Target, a bacterial fasciclin domain-containing protein: MDQSRSTPGTEAVRNNPTGPARNIVDTAIAAGNFTIFAAGLKAAGLTDEFAAKGPFTVFAPTDEAFKKLPSGAYDALLRDSAKLKAVLKYHVVSGHYMAKDVKSGEVMTQQGSTLTITGSPADMRVNGARVTKPDLAATNGIIHAIDAVILPKNWQLLAAAA

Starting design, a 66-residue minibinder: SLEQELADVKAERKRYKEGYLRKIRYMKENGAPEEDIRLARLLYYLMMIGYAIEIRELEEKIAAQQ

Here is the predicted structure of the unmutated complex.
Amino acid sequence: MDQSRSTPGTEAVRNNPTGPARNIVDTAIAAGNFTIFAAGLKAAGLTDEFAAKGPFTVFAPTDEAFKKLPSGAYDALLRDSAKLKAVLKYHVVSGHYMAKDVKSGEVMTQQGSTLTITGSPADMRVNGARVTKPDLAATNGIIHAIDAVILPKNWQLLAAAA
Amino acid sequence: SLEQELADVKAERKRYKEGYLRKIRYMKENGAPEEDIRLARLLYYLMMIGYAIEIRELEEKIAAQQ
């Protein structure tokens, strides 16, 4: 077999000149600092929904953001899949909102309660968590990295909506 | 094949578990902060739940072929 046909496959994705090549879930994985958030989506059964549907705006906590959780919250998230699902859906908003387009105020989440956006596009906060890297583009939405996990009020009592 | 995919996922789960046990031993022996150990444990358990879901879905697809 002639070896002149060596595939350039290692370069194919990088040579795509049109916008983002990955959905939100794959973009979070490829970024490398959302590993707990991505593993959580899979554990909650949410990867297909957030990979295929949308558009979504995701306020994704970094792995460092998860270090700020109290120790009891780790156990609560692992013990109850409905609470895990609710917390993860709270980080997701329907719609495509770049930082420049986000207005201060309350926004309804996929969990069903609101989150509060404050500040400016250059210093945006979500329930007090700071957006550290905005506007990570995906095929079906946008990811904004945040420096703390955000929790809906009374999250320990919540169940995921059906 | 779906059967090969299932076997690959099970092997990956086994390797991940073995790697996790080595990582936790290393961290404890080297005095890693408790918060770092808790984070590693959280990630591990989330990954195990994820493998369980993937395995179940592959088993269901294999059963549906027959």
């Amino acid at each position: 077999m002639d070896q002149s046909r060596s595939t350039p496959g290692t370069e194919a994705v990088r040579n795509n000149p049109t916008g983002p090549a990955r959905n939100i879930v794959d973009t979070a994985i490829a970024a490398g600092n959302f590993t707990i958030f991505a593993a959580g989506l899979k554990a909650a059964g949410l990867t297909d929904e957030f990979a295929a549907k949308g558009p979504f705006t995701v306020f994704a906590p970094t792995d460092e953001a998860f270090k700020k959780l109290p120790s009891g919250a780790y156990d609560a998230l692992l013990r109850d899949s409905a609470k895990l699902k609710a917390v993860l859906k709270y980080h997701v908003v329907s719609g495509h909102y770049m930082a420049k387009d986000v207005k201060s105020g309350e926004v309804m989440t996929q969990q069903g309660s609101t989150l509060t956006i404050t500040g400016s596009p250059a210093d945006m906060r979500v329930n007090g968590a700071r957006v550290t890297k905005p506007d990570l583009a995906a095929t079906n939405g946008i990811i904004h990295a945040i420096d703390a996990v955000i929790l809906p009020k009374n999250w320990q009592l919540l169940a995921a909506a059906a | 094949s779906l059967e090969q995919e299932l076997a690959d996922v099970k092997a990956e789960r086994k390797r991940y578990k073995e790697g996790y046990l080595r990582k936790i031993r290393y961290m404890k022996e080297n005095g890693a902060p408790e918060e770092d150990i808790r984070l590693a444990r959280l990630l591990y358990y989330l990954m195990m739940i994820g493998y369980a879901i993937e395995i179940r879905e592959l088993e269901e697809k294999i059963a549906a072929q027959q």

All structures and outcomes here were computed rather than measured, so every statement about binding is a prediction from a modelled interface.

The site was a largely helical, nonpolar patch of the target, comprising Ile36, Phe66, Tyr74, Leu78 and the small Ala39, Gly40 and Ala43, with Lys42 and Lys67 supplying positive charge. The starting binder met it with its second helix, using Leu39, Leu42, Leu43, Tyr45, Leu46, Met47, Ile49 and Ile53. Binder Arg38 lay against target Ser71 and Tyr74, while binder Asp36 and Glu54 formed salt bridges with target Lys67 and Lys42, respectively. Each mutant was built from, and compared with, the best design so far, called the baseline.

The first mutant, L42R with L46V, was predicted to underperform the starting design. Binder Leu42 had rested on target Ile36, Tyr74 and Leu78, and Leu46 on target Ala39, Gly40, Ala43 and Leu78. The mutant could not be placed reliably. A charge among nonpolar groups and a shorter, beta-branched side chain in a helix were both plausible liabilities, but their effects could not be separated.

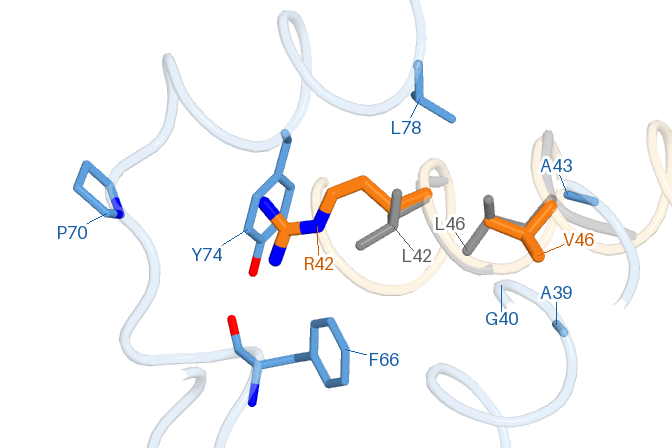
L42R and L46V laid onto the earlier pose near target Ala39, Ala43, Tyr74 and Leu78, with old side chains gray, new ones orange and target residues blue. Only one of the repeated predictions is pictured each time, with dashes for its possible hydrogen bonds; only those that persist from model to model count as bonds in the text.

With L43A, predicted affinity increased greatly. Binder Leu43 had leaned on target Ile36, whereas alanine only grazed Ile36 and Ala39. Binder Met47 and Tyr51 gained contact with target Lys42, although Arg38 lost its packing against target Ser71, and Ile53 against target Ala43. Removing the leucine may have let the helix settle more favorably. This mutant became the baseline.

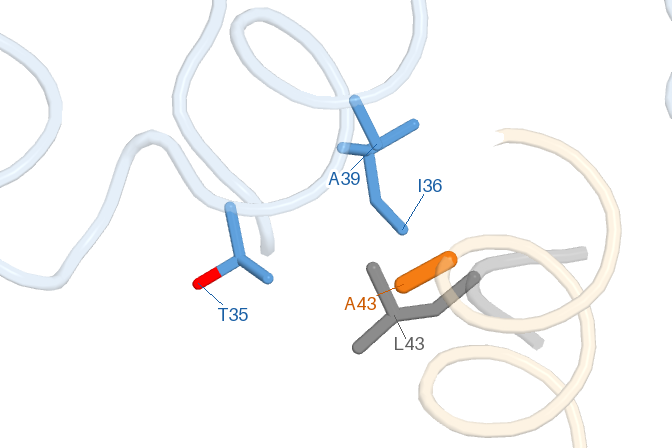
L43A beside target Thr35, Ile36 and Ala39.

Introducing A43K lowered the binder's computed affinity. Unlike alanine, the lysine packed against target Thr35 and Ile36 and hydrogen-bonded to Thr35. Binder Leu46 also reached target Leu84 and Ile53 regained target Ala43, while Leu39 lost target Asp63. The added contacts evidently did not pay for themselves, perhaps because confining a flexible, positively charged side chain here was costly. Alanine stayed.

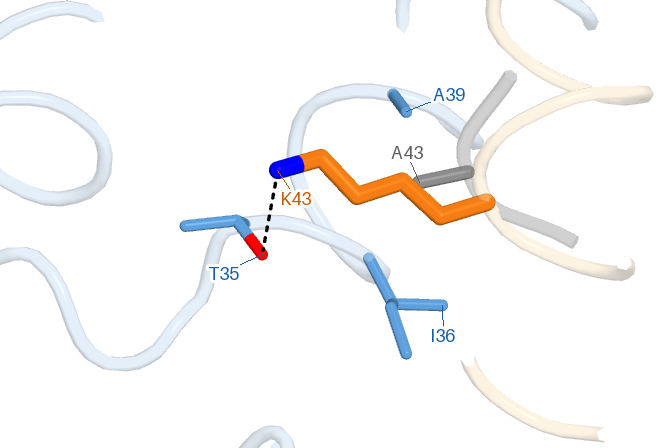
A43K with target Thr35, Ile36 and Ala39.

The I53L mutant performed far better than the baseline in the predictions. Binder Ile53 had only brushed target Ala43, and leucine made similarly light contact across target Lys42, Ala43, Ala44 and the loop residue Gly45. Such faint contacts hardly explained so large a gain. Leucine generally suits a helix better than beta-branched isoleucine, which may have contributed. The baseline now carried L43A and I53L.

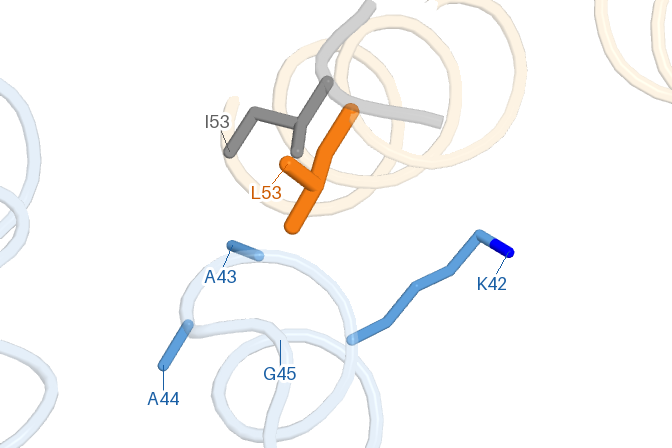
I53L near target Lys42, Ala43, Ala44 and Gly45.

After L42Y, the binder was expected to bind much more loosely. Tyrosine kept the leucine's contacts with target Tyr74 and Leu78 but lost Ile36. A flat ring with a polar tip seemed less able than leucine's forked end to fit among these nonpolar neighbors.

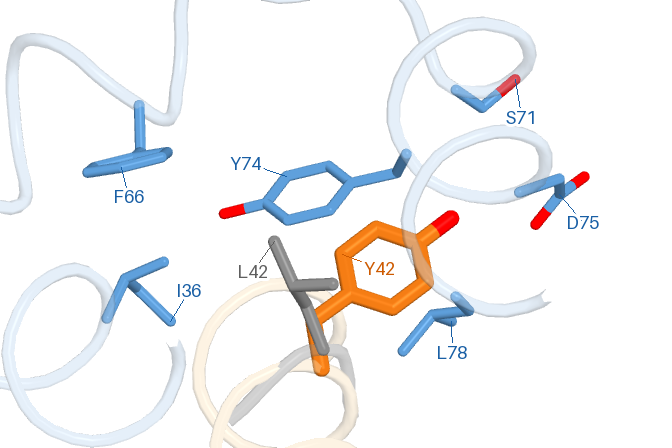
L42Y among target Ile36, Phe66, Tyr74 and Leu78.

The Y45M substitution roughly matched the baseline in modelled binding and was not kept. Methionine lay against target Leu78 just as tyrosine had, suggesting that this contact needed neither an aromatic ring nor a hydroxyl.

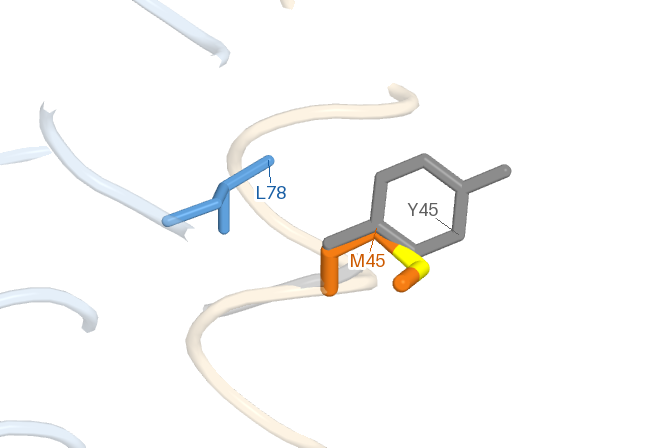
Y45M next to target Leu78.

When L39S and I49R were combined, predicted affinity decreased. Binder Leu39 had nestled against target Ile36, Asp63, Phe66 and Lys67, but serine merely skimmed Ile36, Phe66 and Lys67. Binder Arg49 preserved isoleucine's contact with target Ala43 and added a hydrogen bond to the backbone of target Leu78, while binder Leu46 lost its hold on that residue. Reduced nonpolar packing was a reasonable explanation, though neither substitution was tested alone.

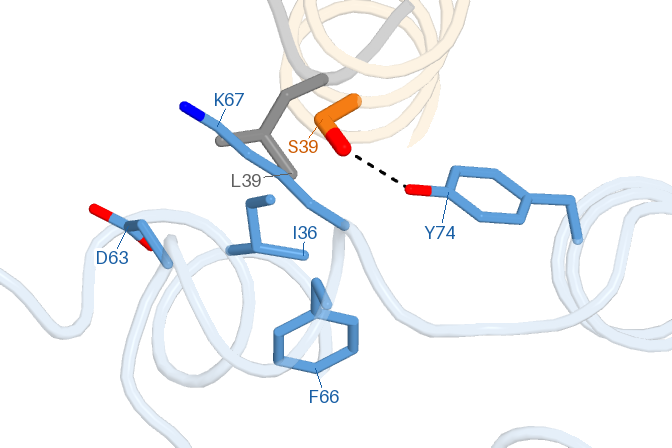
L39S facing target Ile36, Asp63, Phe66 and Lys67.

Putting L46F into the binder sharply lowered its predicted affinity. In the baseline, Leu46 covered target Ala39, Gly40, Ala43, Leu78 and Leu84. Phenylalanine retained these and also reached target Ile36 and Leu77. Touching more residues is not the same as fitting better, and the ring may have crowded a space that leucine already filled well.

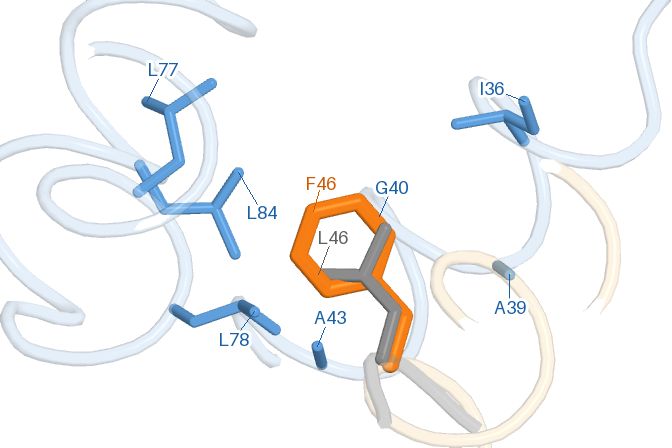
L46F amid target Ile36, Ala39, Gly40, Ala43, Leu77, Leu78 and Leu84.

The Y51D mutant was computed to perform far worse than the baseline. Tyrosine's packing against target Lys42 gave way to a salt bridge. Binder Leu53 gained packing against target Ala43, but Met47 came away from target Ala39 and Lys42. Lysine has a long hydrocarbon stem, and covering it may have been worth more here than another charge pair, which must compete with water.

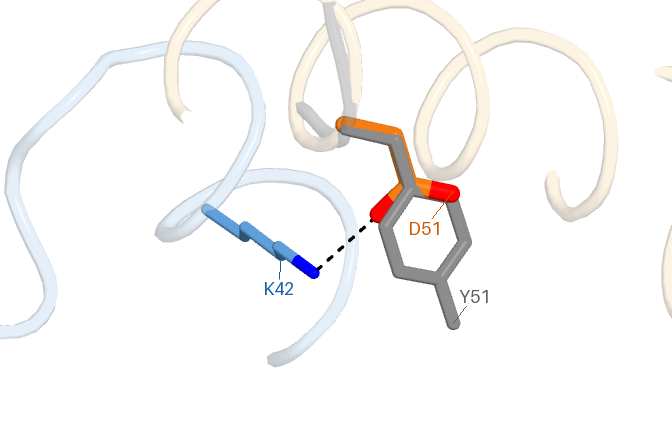
Y51D alongside target Lys42.

Following E35I and Y51P together, binding was predicted to be far looser. Binder Glu35 had made only glancing contact with target Lys67, and Tyr51 had lain along target Lys42. No dependable pose emerged for the mutant. Proline lacks the backbone hydrogen that a helix uses for hydrogen bonding, making it a natural suspect, but E35I could also have contributed.

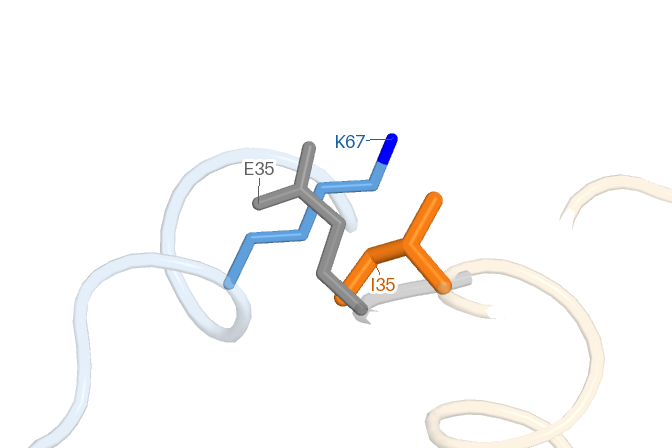
E35I near target Lys67.

The G50E substitution underperformed the baseline by a wide computed margin. Binder Gly50 had sat just within reach of target Lys42 and Ala43, and with glutamate the complex could not be modelled with confidence. Although the nearby lysine offered an opposite charge, there was probably too little room for a long side chain.

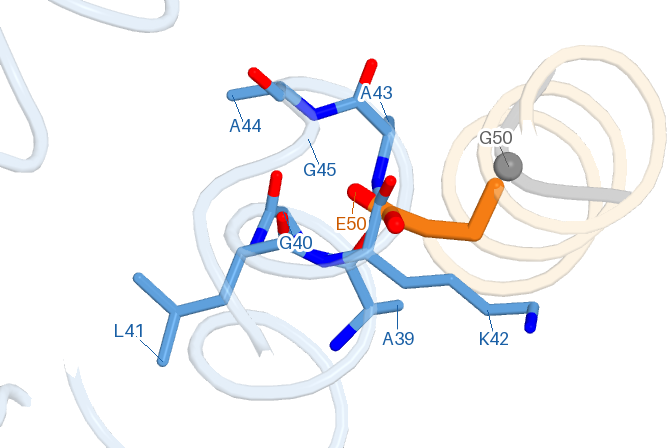
G50E laid onto the earlier pose, opposite target residues Ala39 through Gly45.

With E34G and L46M, expected affinity fell steeply. Binder position 34 had no persistent target contact before or after. Methionine at 46 kept target Ala39, Gly40 and Leu78 but gave up Ala43 and Leu84. Poorer packing could account for the fall, as could a helix loosened by glycine, and the pair left that question open.

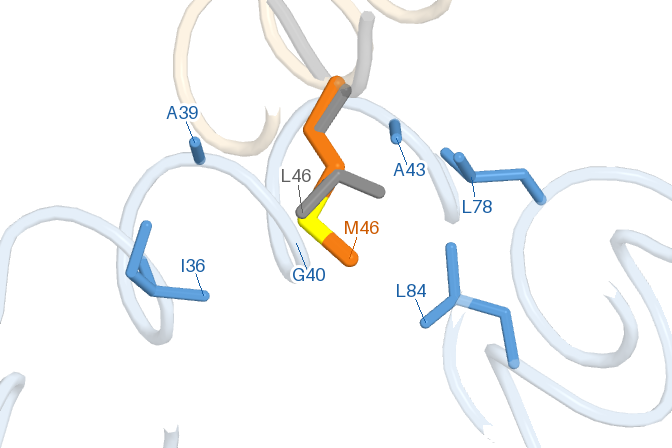
L46M among target Ala39, Gly40, Ala43, Leu78 and Leu84.

Introducing D36S greatly reduced modelled affinity. Binder Asp36 had formed a salt bridge with target Lys67, whereas serine found no lasting partner. This suggested that the charge pair was an important anchor for which a small neutral hydroxyl could not substitute.

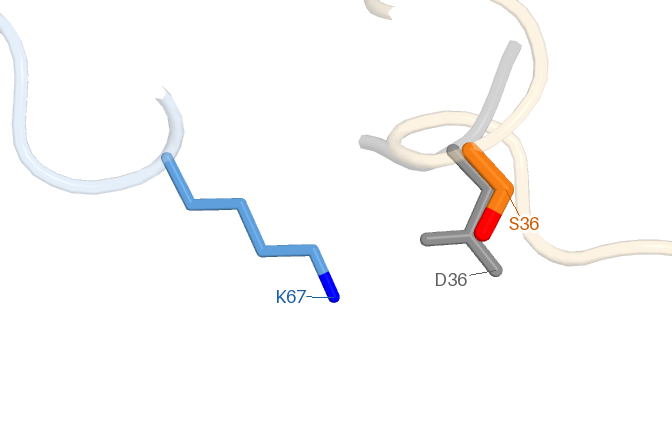
D36S with target Lys67.

The D36T mutant also fared far worse than the baseline in the predictions. Threonine removed the carboxylate that had paired with target Lys67, and the binder's placement became uncertain. With serine and threonine both falling short, the common cause appeared to be the missing negative charge.

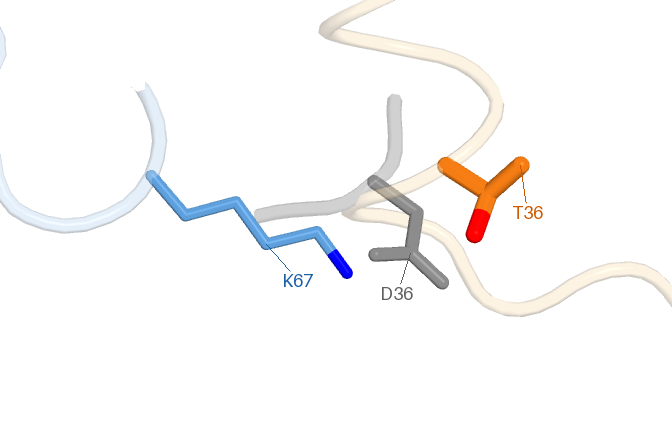
D36T with target Lys67.

After E35D and Y45R, the binder was predicted to bind more tightly. Binder Asp35 only brushed target Lys67, as glutamate had, and Arg45 rested on target Leu78, as tyrosine had. Arginine can pack through its hydrocarbon stem while leaving its charge in water, but the unchanged contacts did not explain the gain, and neither substitution could claim it alone. Both joined L43A and I53L in the baseline.

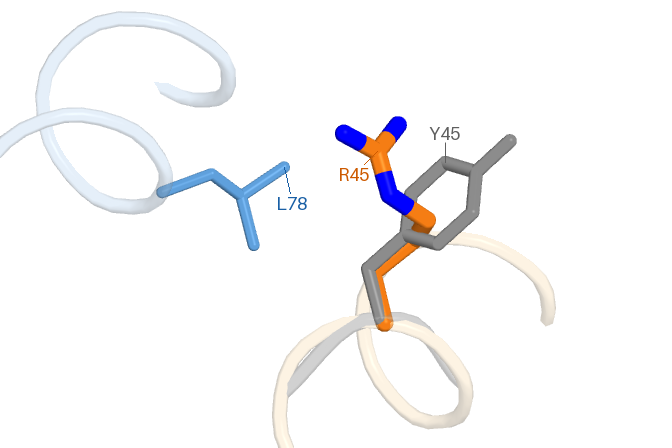
Y45R beside target Leu78.

G50E, tried again on this updated baseline, was predicted to underperform it badly. Glycine's light contact with target Lys42 and Ala43 once more gave way to a complex with no trustworthy arrangement. The changes at binder positions 35 and 45 had apparently done nothing to accommodate glutamate.

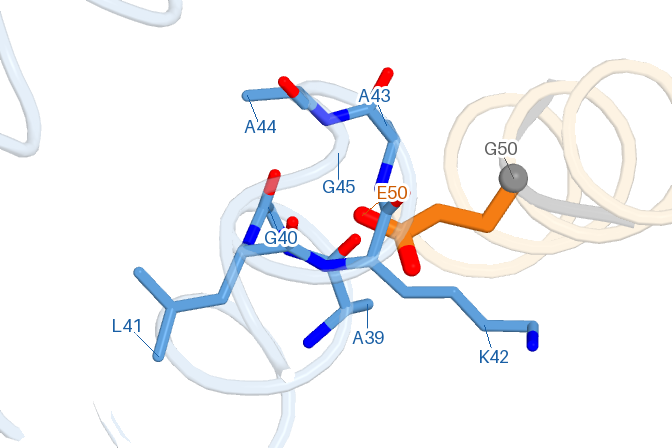
G50E overlaid on the preceding design's pose, near target Ala39, Lys42 and Ala43.

In the case of G50Q, computed affinity dropped sharply. Where glycine had approached target Lys42 and Ala43, glutamine likewise yielded no reliable pose. Because it is about the size of glutamate but neutral, the result pointed to bulk, more than charge, as the difficulty.

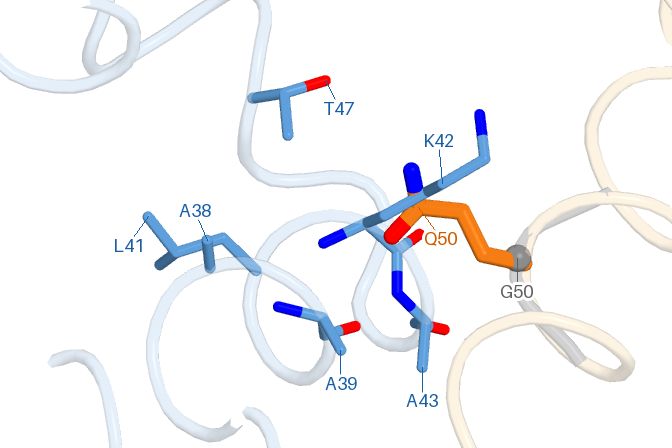
G50Q laid onto the earlier pose, near target Ala39, Lys42, Ala43 and Thr47.

Introducing A43E with G50A left predicted affinity about the same. Binder Glu43 packed against target Ile36, which alanine had only grazed, and Ala50 firmed up glycine's light contacts with target Lys42 and Ala43. Binder Leu46 gained target Leu84, but target Lys42 lost both its packing with Tyr51 and its salt bridge with Glu54. Gains and losses may have cancelled. At least in combination, a longer residue at 43 and a methyl group at 50 were tolerated, but neither was carried forward.

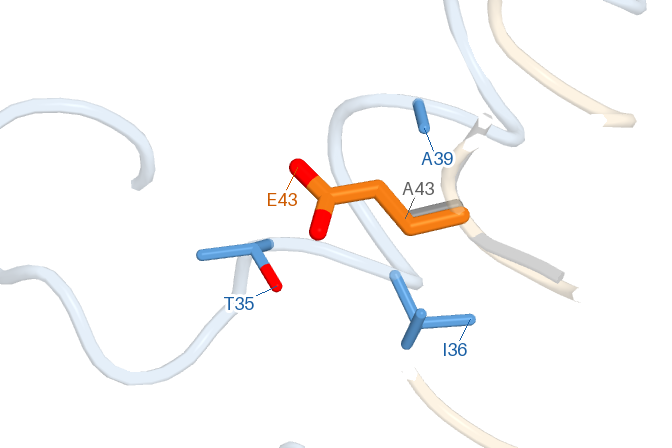
A43E near target Thr35, Ile36 and Ala39.

The best design overall carried E35D, L43A, Y45R and I53L. It had a confidently modelled interface and ranked far above the start in predicted binding.

Its sequence was: SLEQELADVKAERKRYKEGYLRKIRYMKENGAPEDDIRLARLAYRLMMIGYALEIRELEEKIAAQQ

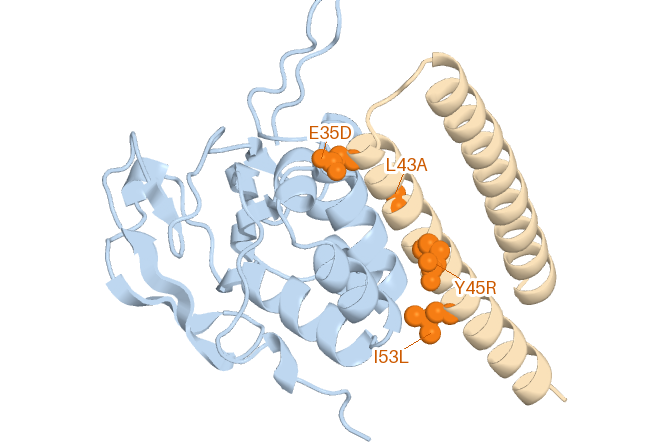
The whole final complex, with the target pale blue, the binder pale orange and side chains that differ from the start as orange spheres.

For this target, the predictions favored a helix with a closely fitted nonpolar face. Leucines at binder positions 39, 42 and 46 carried its center, covering target Ile36, Phe66, Tyr74, Leu78 and the small residues around Gly40. Toward one end, binder Asp36 paired with target Lys67. Toward the other, binder Met47 and Tyr51 packed against target Lys42 while Glu54 met its charge, and Ile49 covered target Ala43. On the binder, alanine was preferred to leucine or lysine at 43, leucine was preferred to isoleucine at 53, and position 50 called for something very small. Position 45 was more permissive, accepting tyrosine or methionine and doing best as arginine alongside Asp35.

The predictions argued against aromatic rings at binder positions 42 and 46, long side chains at 50, removing the charge at 36 and trading Tyr51 for aspartate. Paired substitutions also cast doubt, less directly, on polar replacements for the central leucines, valine or methionine at 46, and new proline or glycine residues within the helix. Throughout, an extra hydrogen bond, salt bridge or packing contact was no guarantee of better predicted binding.